How does an antibody grip a surface where acidic side chains and exposed backbone lie beside small hydrophobic patches? Polar groups need partners once their water is displaced, while nonpolar ones need a close fit. That was the problem posed by our target, a predicted RecA/RadA family phage recombinase from Alphaproteobacteria.

The target sequence was: MKNYVQPGEHLTLTMAAAVVSGQLVRVGSIVGVAQGNAAEGEDVVLVRRGVFDLPKTAAQAWTAGAKVYLTTEGDLTTTASGNTLIGVAVEAAANPSAIGRVLLDGAIR

The starting antibody Fv was: VH: QVQLQESGPGLVKPSQTLSLTCSFSGFSSSAMGYRMGWIRQPSGKGLEWLAHIKSKGSTEYNPSLKSRLTISKDTSKNQVSLKITSVTAADTAVYFCARILLAGPFEESWGQGTLVTVSS VL: DIQMTQSTSSLSASVGDRVTITCRASQSISNYLNWYQQKPGKAVKLLIYWASNLSSGVPSRFSGSGSGTDYTLTISSLQQEDFATYFCQQFYSYPFTFGQGTKLEIK

The two are predicted to dock like this:
């Protein structure tokens, strides 16, 4: 295939602001976890699929398999309205835990 | 370079409202995943987390103090404010402002603190 | 709320000593624990995050270990500048809570 470039589960993108390894990053409709540190204007690899411990809306209990949405503030929630579906909870999380364990499915929405 | 500086009244009488301001530079308070928070330390005692405010203005408060706390931010002035109503001597402490990333790596930057004394 | 207990409030040691500071959580916190250093007149400094990861710019003589409810901060060879108070803090659930602190005094 002459037009195949890369698998796409990892994407190298230029950062509009400084990021650190493990940070959840949104670039347009692309959501991923930064694989390394980058300054503004530098490239970093975003990991689009995988299981990650990420910030969670505290006043909310999760059950395993619940759909998880990204808010504009960068916290994860099970509330769909106004938020972008990014994956599912892989285990329960208590109200008021600060962290939830999420499978990112790599889908663009 | 990230910098945070707290300012407050120094002395507040009991039952009044304590108001604190954190002025900052070297970052945007609107960056996704980051939050600005307040922590206090009574003299000779441990640290107590009070509140944080997220990039779009949503908040988390320490439940033991929630009814008396208000955190807010003014993005145009690069400031975050904390108010504590109905203060008592138990609110005497050094108050710290901090910027927090709660992610895979945990990053924090703290101000140097400002002392507030609640006394008649 | 999750209570964090540092059983030792004050500790004296000499330069070059190996120092261990302990912290216990009232429930399992899954390594969601930080260690901080506080010196008089200075901003609080993050030393260790996620129980065992060294924060940027922190000397390698500092290390963290532990799991479940029991965590330790170790200074492998104490230096003059390590005179400070050390706090643990959990971020497993809100409210985030800190230990009472351990003041390290250098002889």
């Amino acid at each position: 295939m002459k037009n195949y470039v890369q698998p796409g589960e990892h994407l190298t993108l230029t950062m509009a602001a400084a990021v650190v390894s493990g940070q959840l990053v949104r670039v347009g409709s692309i959501v991923g976890v930064a694989q390394g540190n980058a300054a503004e204007g530098e490239d970093v690899v975003l990991v689009r699929r995988g299981v990650f411990d990420l910030p969670k809306t505290a006043a909310q209990a999760w059950t395993a398999g619940a759909k998880v949405y990204l808010t504009t503030e960068g916290d994860l929630t099970t509330t769909a309205s106004g938020n972008t579906l990014i994956g599912v909870a892989v285990e329960a999380a208590a109200n008021p835990s600060a962290i939830g364990r999420v499978l990112l499915d790599g889908a663009i929405r | 370079q990230v910098q945070l500086q707290e300012s407050g009244p120094g002395l507040v009488k009991p039952s009044q409202t304590l108001s604190l301001t954190c002025s900052f530079s070297g970052f945007s308070s609107s960056a996704m995943g980051y939050r600005m928070g307040w922590i206090r330390q009574p003299s000779g005692k441990g640290l107590e987390w009070l509140a944080h405010i997220k990039s779009k203005g949503s908040t988390e408060y320490n439940p033991s103090l929630k009814s008396r706390l208000t955190i807010s931010k003014d993005t145009s002035k690069n400031q975050v404010s904390l108010k504590i109503t109905s203060v008592t001597a138990a609110d005497t402490a050094v108050y710290f402002c901090a910027r927090i990333l709660l992610a895979g790596p945990f990053e924090e930057s703290w101000g140097q603190g400002t002392l507030v004394t609640v006394s008649s | 709320d999750i209570q964090m207990t540092q059983s030792t409030s004050s500790l004296s040691a000499s330069v070059g000593d190996r120092v261990t500071i302990t912290c216990r959580a009232s429930q399992s916190i899954s390594n969601y624990l930080n260690w901080y250093q506080q010196k008089p007149g200075k901003a609080v400094k993050l030393l260790i995050y996620w129980a065992s990861n060294l924060s940027s710019g922190v000397p390698s003589r500092f290390s963290g270990s532990g799991s479940g409810t029991d965590y330790t901060l170790t200074i492998s060879s104490l230096q003059q500048e390590d005179f400070a108070t050390y706090f643990c803090q959990q971020f497993y659930s809100y409210p985030f809570t800190f230990g009472q602190g351990t003041k390290l005094e250098i002889k």

All structures here were computer models, and all effects on binding were predicted from them, not measured. Numbering runs sequentially along each chain; binder residues carry VH or VL, and the others belong to the target.

At the outset, the VH loops surrounded target Glu73 with hydrogen bonds and offered VH Arg35 and VH Lys54 to Asp75. The VL loops met Asp53 and the stretch from Pro96 to Ile99. Each step tried replacements on the working design, meaning the best so far.

The first step combined VH Ser55Thr with VH Leu101Gly, and the variant was predicted to bind less strongly than the starting design. VH Thr55 made a backbone hydrogen bond to Glu73, which serine had only grazed, but glycine gave up the leucine's packing on Gln23. The pose shifted, and the losses included the backbone bond between VH Gly33 and Glu73. Neither replacement was kept.

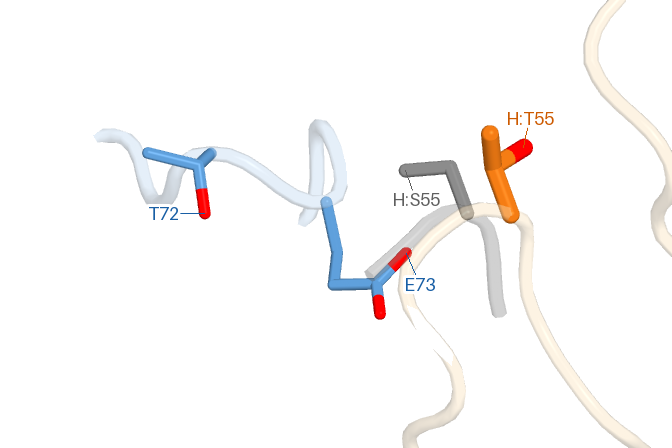
VH Ser55Thr is shown near Thr72 and Glu73, with the old side chain gray, the new one orange and target residues blue. These views use one predicted model apiece and draw its polar contacts as dashes; the description keeps to bonds found in a majority of the models.

As a result of VH Ser58Asp and VL Phe91Val, predicted affinity decreased sharply. The serine had hydrogen-bonded to Glu73, and the phenylalanine had rested on Ile99. The variant could not be placed reliably, so repulsion from Glu73 and poorer cover for Ile99 were only plausible explanations.

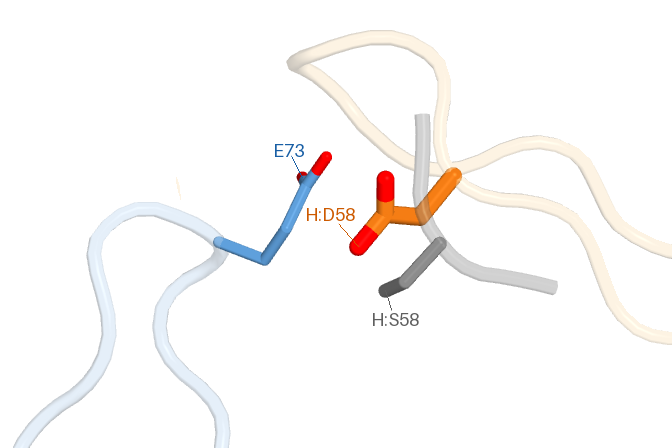
VH Ser58Asp is shown beside target Glu73.

With VH Leu102Phe and VL Phe91Trp, the modelled interaction lost much of its strength against the working design. The original side chains had packed on Pro55 and Ile99, respectively. Both replacements added bulk and may have crowded the interface, though no trustworthy pose emerged to show it.

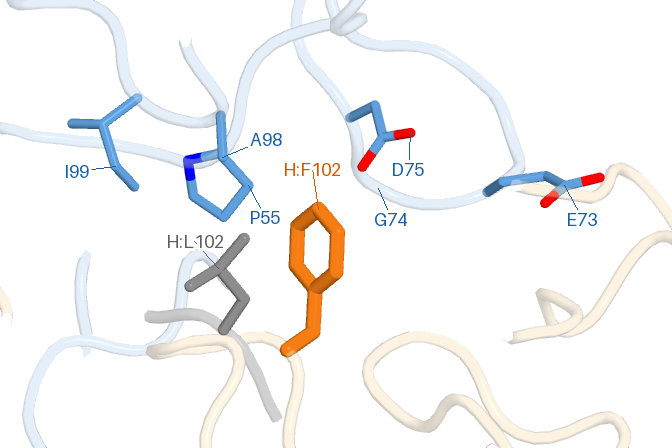
VH Leu102Phe is shown among target Pro55, Glu73, Gly74, Asp75, Ala98 and Ile99.

Predicted affinity for the VH Lys56Asp and VH Phe106Met variant went down steeply. The lysine had lain against Thr72 and Glu73, with a backbone hydrogen bond to the latter, while the phenylalanine had no persistent contact. The new binding mode was uncertain, but reversing a charge beside a glutamate was a likely cost.

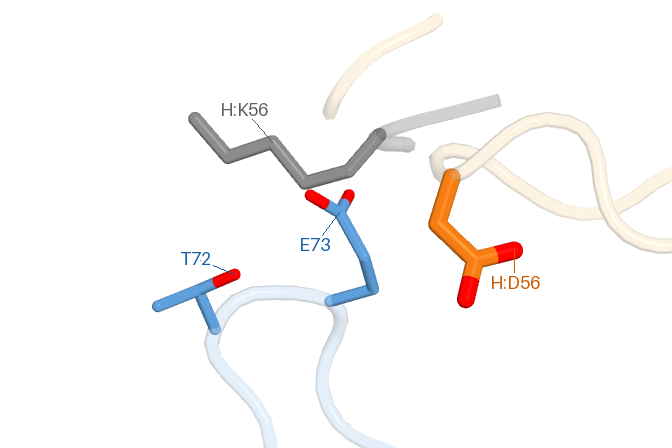
VH Lys56Asp appears with target Thr72 and Glu73.

In computed binding, the variant carrying VH Gly33Asn and VH Leu102Val was severely impaired. The glycine had bonded backbone to backbone with Glu73, and the leucine had reached Pro55. With no dependable structure, one could only suspect that asparagine disturbed that close approach, or that valine fell short.

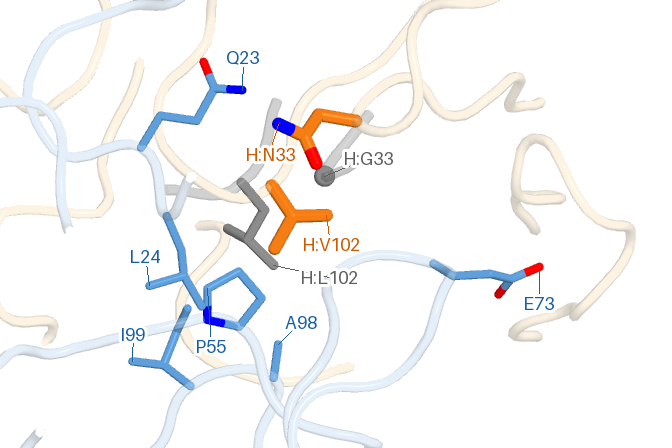
VH Gly33Asn and VH Leu102Val appear with target Gln23, Leu24, Pro55, Glu73, Ala98 and Ile99.

Next came VH Leu102Asp with VH Pro105Thr, a variant predicted to bind far less strongly than the working design. Leucine had covered Pro55, and proline had lain along Val20, Ser21 and Gly22. No convincing pose resulted. A carboxylate would poorly match the nonpolar ring of Pro55, although the threonine may also have contributed.

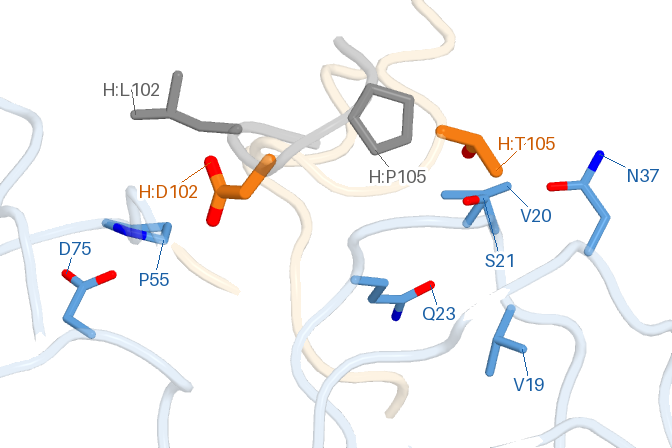
VH Leu102Asp and VH Pro105Thr are overlaid on the earlier pose, near target Val20, Ser21, Pro55 and Asp75.

Following VH Gly33Glu and VL Tyr32Trp, expected affinity decreased greatly. The tyrosine had hydrogen-bonded to Asp53 and packed on Ile99. Tryptophan lacked its hydroxyl, and glutamate brought bulk and negative charge to a position bonded to Glu73. Either could have hurt, but the new contacts remained unresolved.

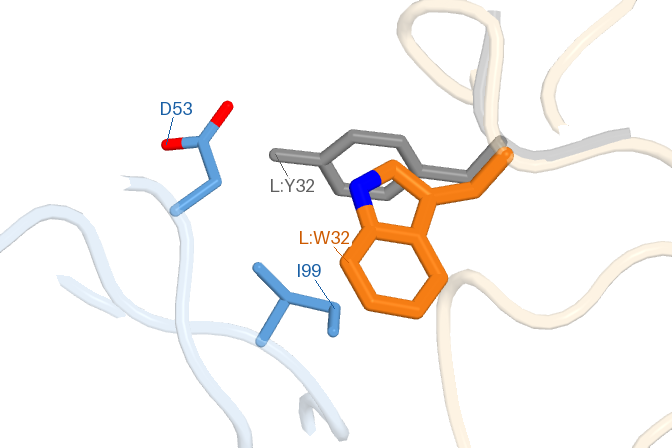
VL Tyr32Trp is overlaid on the earlier pose, beside target Asp53 and Ile99.

The interaction modelled for VH Lys54Tyr with VL Phe96Tyr was much weaker than the working design's. Lysine had formed a salt bridge with Asp75, which neutral tyrosine could not reproduce, and the other replacement added a hydroxyl to a ring that had touched Ala98. The complex could not be modelled with confidence, and the starting sequence remained the working design.

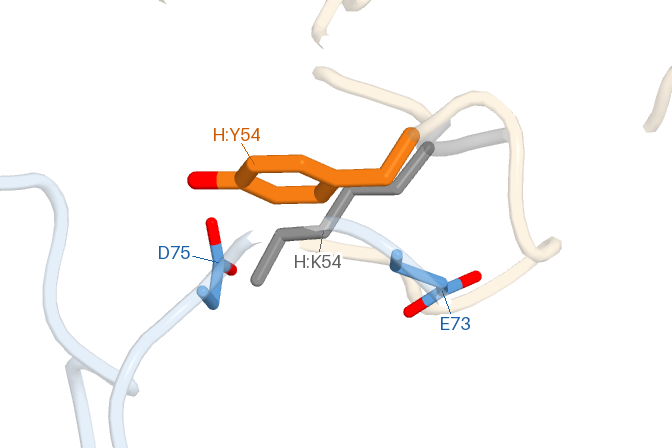
VH Lys54Tyr is overlaid on the earlier pose, beside target Glu73 and Asp75.

For VH Met36Ile with VL Tyr92Ser, predicted affinity went up. Neither residue at VH position 36 held a steady contact, and VL Ser92 kept the tyrosine's backbone bond to Ala98, which needed no ring. Elsewhere, VL Tyr32 gained packing on Asp53. The benefit seemed indirect, and both replacements entered the working design.

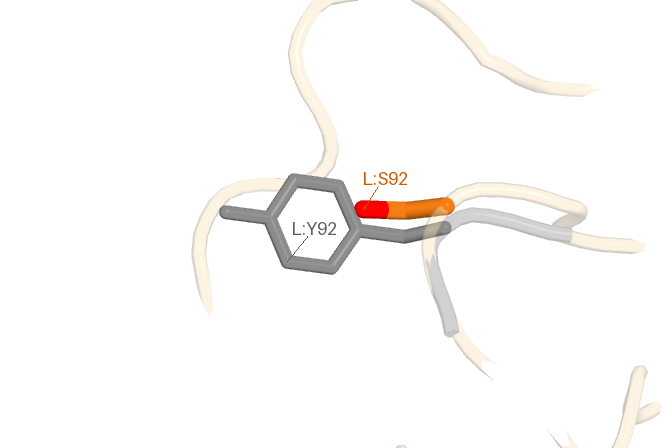
VL Tyr92Ser is shown in close-up.

In computed binding, the VH Met32Phe and VL Ser30Arg variant was improved. Like methionine, phenylalanine packed on Leu70 and on Thr72 through Gly74, but it exchanged Val25 for Arg26, perhaps suiting this patch with its broad, rigid face. Where serine had made no lasting contact, VL Arg30 reached a salt bridge with Glu91, albeit near the like charge of Arg101. Either replacement could have supplied the gain, and both were carried forward.

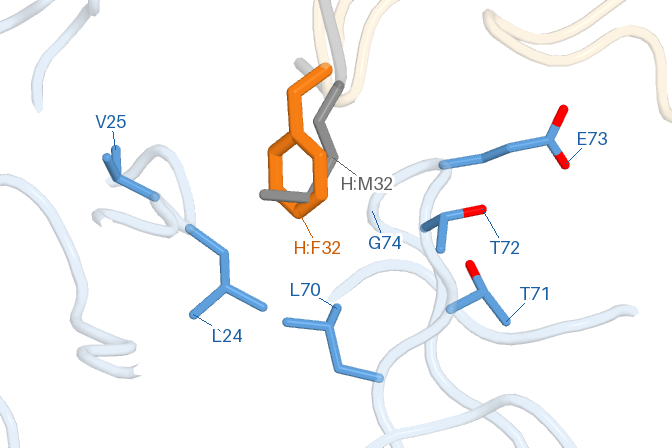
VH Met32Phe is shown against target Leu24, Val25 and Leu70 through Gly74.

The following step paired VH Pro105Gly with VL Phe91Tyr, and the variant was predicted to bind less strongly than the working design. Glycine lost the proline's packing on Val20 and Ser21. Tyrosine still rested on Ile99, but VL Trp50 came away from Asp53. The cost could not be assigned to one replacement, and the pair was set aside.

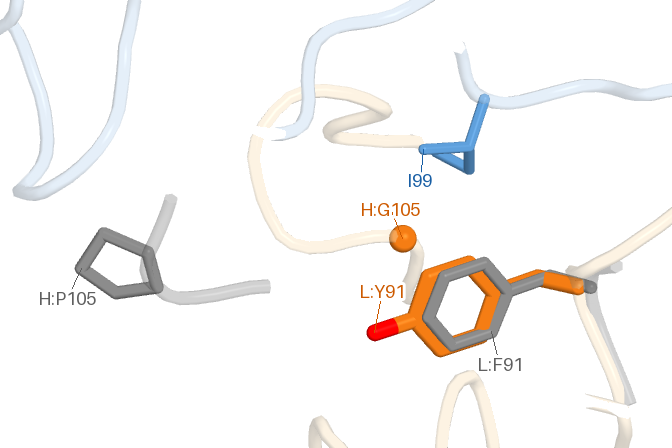
VH Pro105Gly and VL Phe91Tyr appear near target Ile99, with the old binder overlaid on the new pose.

As a result of VH Phe32Leu and VL Ser92Tyr, predicted affinity decreased heavily. Leucine made a backbone hydrogen bond to Gln23 but retained only Glu73 from the ring's broad patch. The restored tyrosine kept the backbone bond to Ala98. Meanwhile, VH Gly33 lost its bond to Glu73 and VL Trp50 its packing on Asp53. The phenylalanine may have helped seat its loop, and the working design stayed as it was.

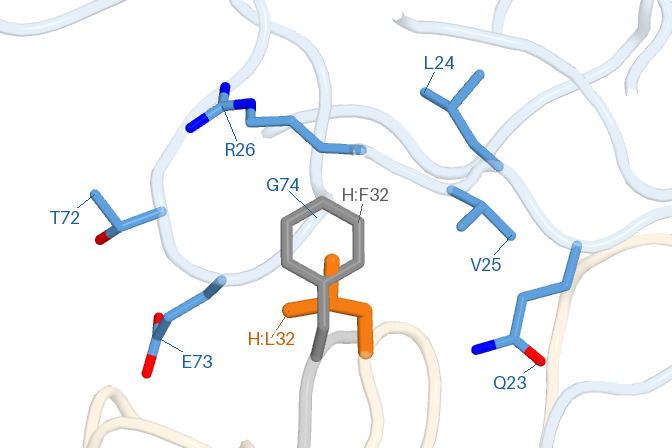
VH Phe32Leu is shown with target Gln23 through Arg26 and Thr72 through Gly74.

With VH Lys56Asn and VH Ala103Leu, the modelled interaction lost strength against the working design. Asparagine hydrogen-bonded to Asp75 and the backbone of Glu73, and leucine packed on Leu54 and Pro55, whereas alanine had only skimmed the surface. However, VH Gly33 and VH Gly57 lost their bonds to Glu73, and VH Lys54 stopped packing on Asp75. Those losses, perhaps with the missing positive charge, apparently outweighed the gains, and the pair was dropped.

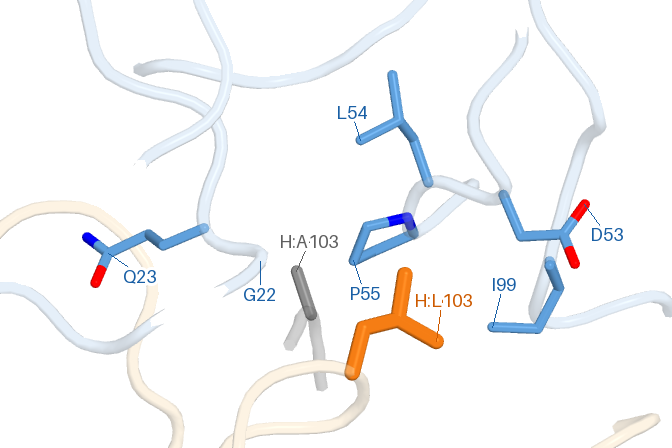
VH Ala103Leu is shown among target Gly22, Gln23, Asp53, Leu54, Pro55 and Ile99.

Predicted affinity for VH Pro105Gly with VH Glu108Phe went up. Glycine left Val20 and Ser21 and merely brushed Pro55 and Ile99, while VH position 108 had no stable contact before or after. Yet VH Phe106 gained packing on Pro55 and Ala98, as did VH Leu102 on Asp75. In exchange, VH Lys54 no longer packed on Asp75, nor VL Phe96 on Ala98.

This suggested that the third VH loop had settled differently. Since the same glycine had appeared in a losing pair, its partner evidently mattered. Both replacements were kept.

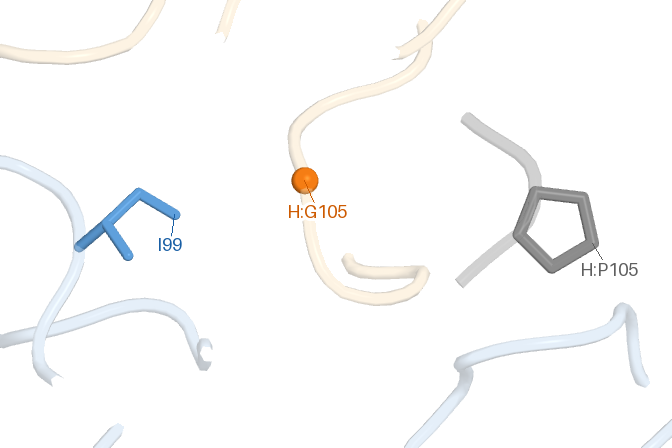
VH Pro105Gly appears near target Ile99, with the old binder overlaid on the new pose.

In computed binding, the VH Glu60Asp and VH Phe106Leu variant was impaired. Glutamate had packed on Ala58 and hydrogen-bonded to its backbone, despite the nearby like charge of Asp75, and phenylalanine had covered Pro55, Ala98 and Ile99. Both smaller residues made only glancing contact, presumably for lack of reach. VH Lys54 and VH Ala103 gained packing, while VH Phe32 and VH Leu102 lost some. Neither replacement was retained.

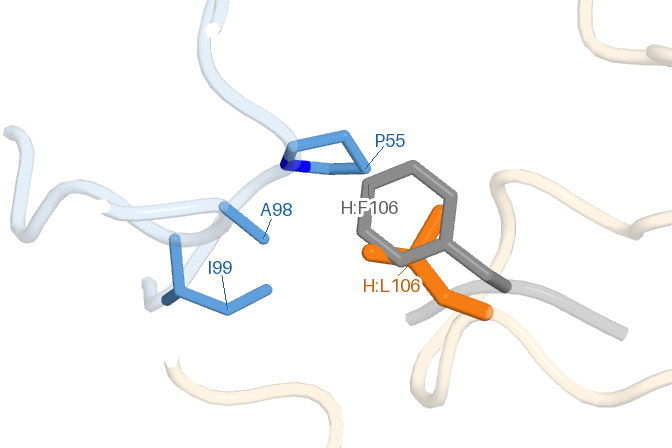
VH Phe106Leu is shown against target Pro55, Ala98 and Ile99.

The best design overall therefore carried VH Met32Phe, VH Met36Ile, VH Pro105Gly, VH Glu108Phe, VL Ser30Arg and VL Tyr92Ser. It was predicted to bind far better than the start, through a confidently modelled interface.

Its sequence was: VH: QVQLQESGPGLVKPSQTLSLTCSFSGFSSSAFGYRIGWIRQPSGKGLEWLAHIKSKGSTEYNPSLKSRLTISKDTSKNQVSLKITSVTAADTAVYFCARILLAGGFEFSWGQGTLVTVSS VL: DIQMTQSTSSLSASVGDRVTITCRASQSIRNYLNWYQQKPGKAVKLLIYWASNLSSGVPSRFSGSGSGTDYTLTISSLQQEDFATYFCQQFSSYPFTFGQGTKLEIK

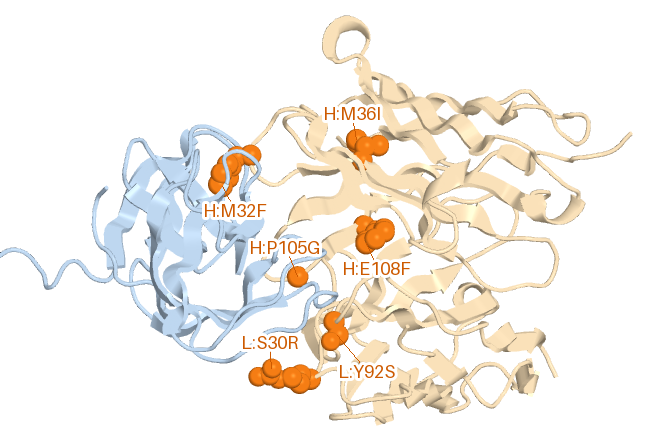
The whole final complex is shown with the target pale blue, the binder pale orange and the side chains that differ from the start as orange spheres.

So what did this target want? Around Glu73 and Asp75, the predictions favored positive side chains at VH Arg35, VH Lys54 and VH Lys56, with small residues supplying hydrogen bonds at VH Gly33, VH Gly57 and VH Ser58. They favored an aromatic VH Phe32 beside Leu70, and hydrophobic cover across Pro55, Ala98 and Ile99 from VH Leu102, VH Phe106 and VL Phe91, in a design that paired VH Gly105 with VH Phe108. The rings of VL Tyr32 and VL Trp50 met Asp53, while VL Ser92 and VL Tyr94 bonded through their backbones to Ala98 and Pro96. The long side chains of VL Arg30 and VH Glu60 reached Glu91 and Ala58.

Because replacements came in pairs, the cautions remained inferences. The predictions disfavored new acids near Glu73, shortening side chains that reached the target, and altering the fit of VH Leu102 or VL Phe91. They also went against new contacts gained at the expense of the backbone bond between VH Gly33 and Glu73.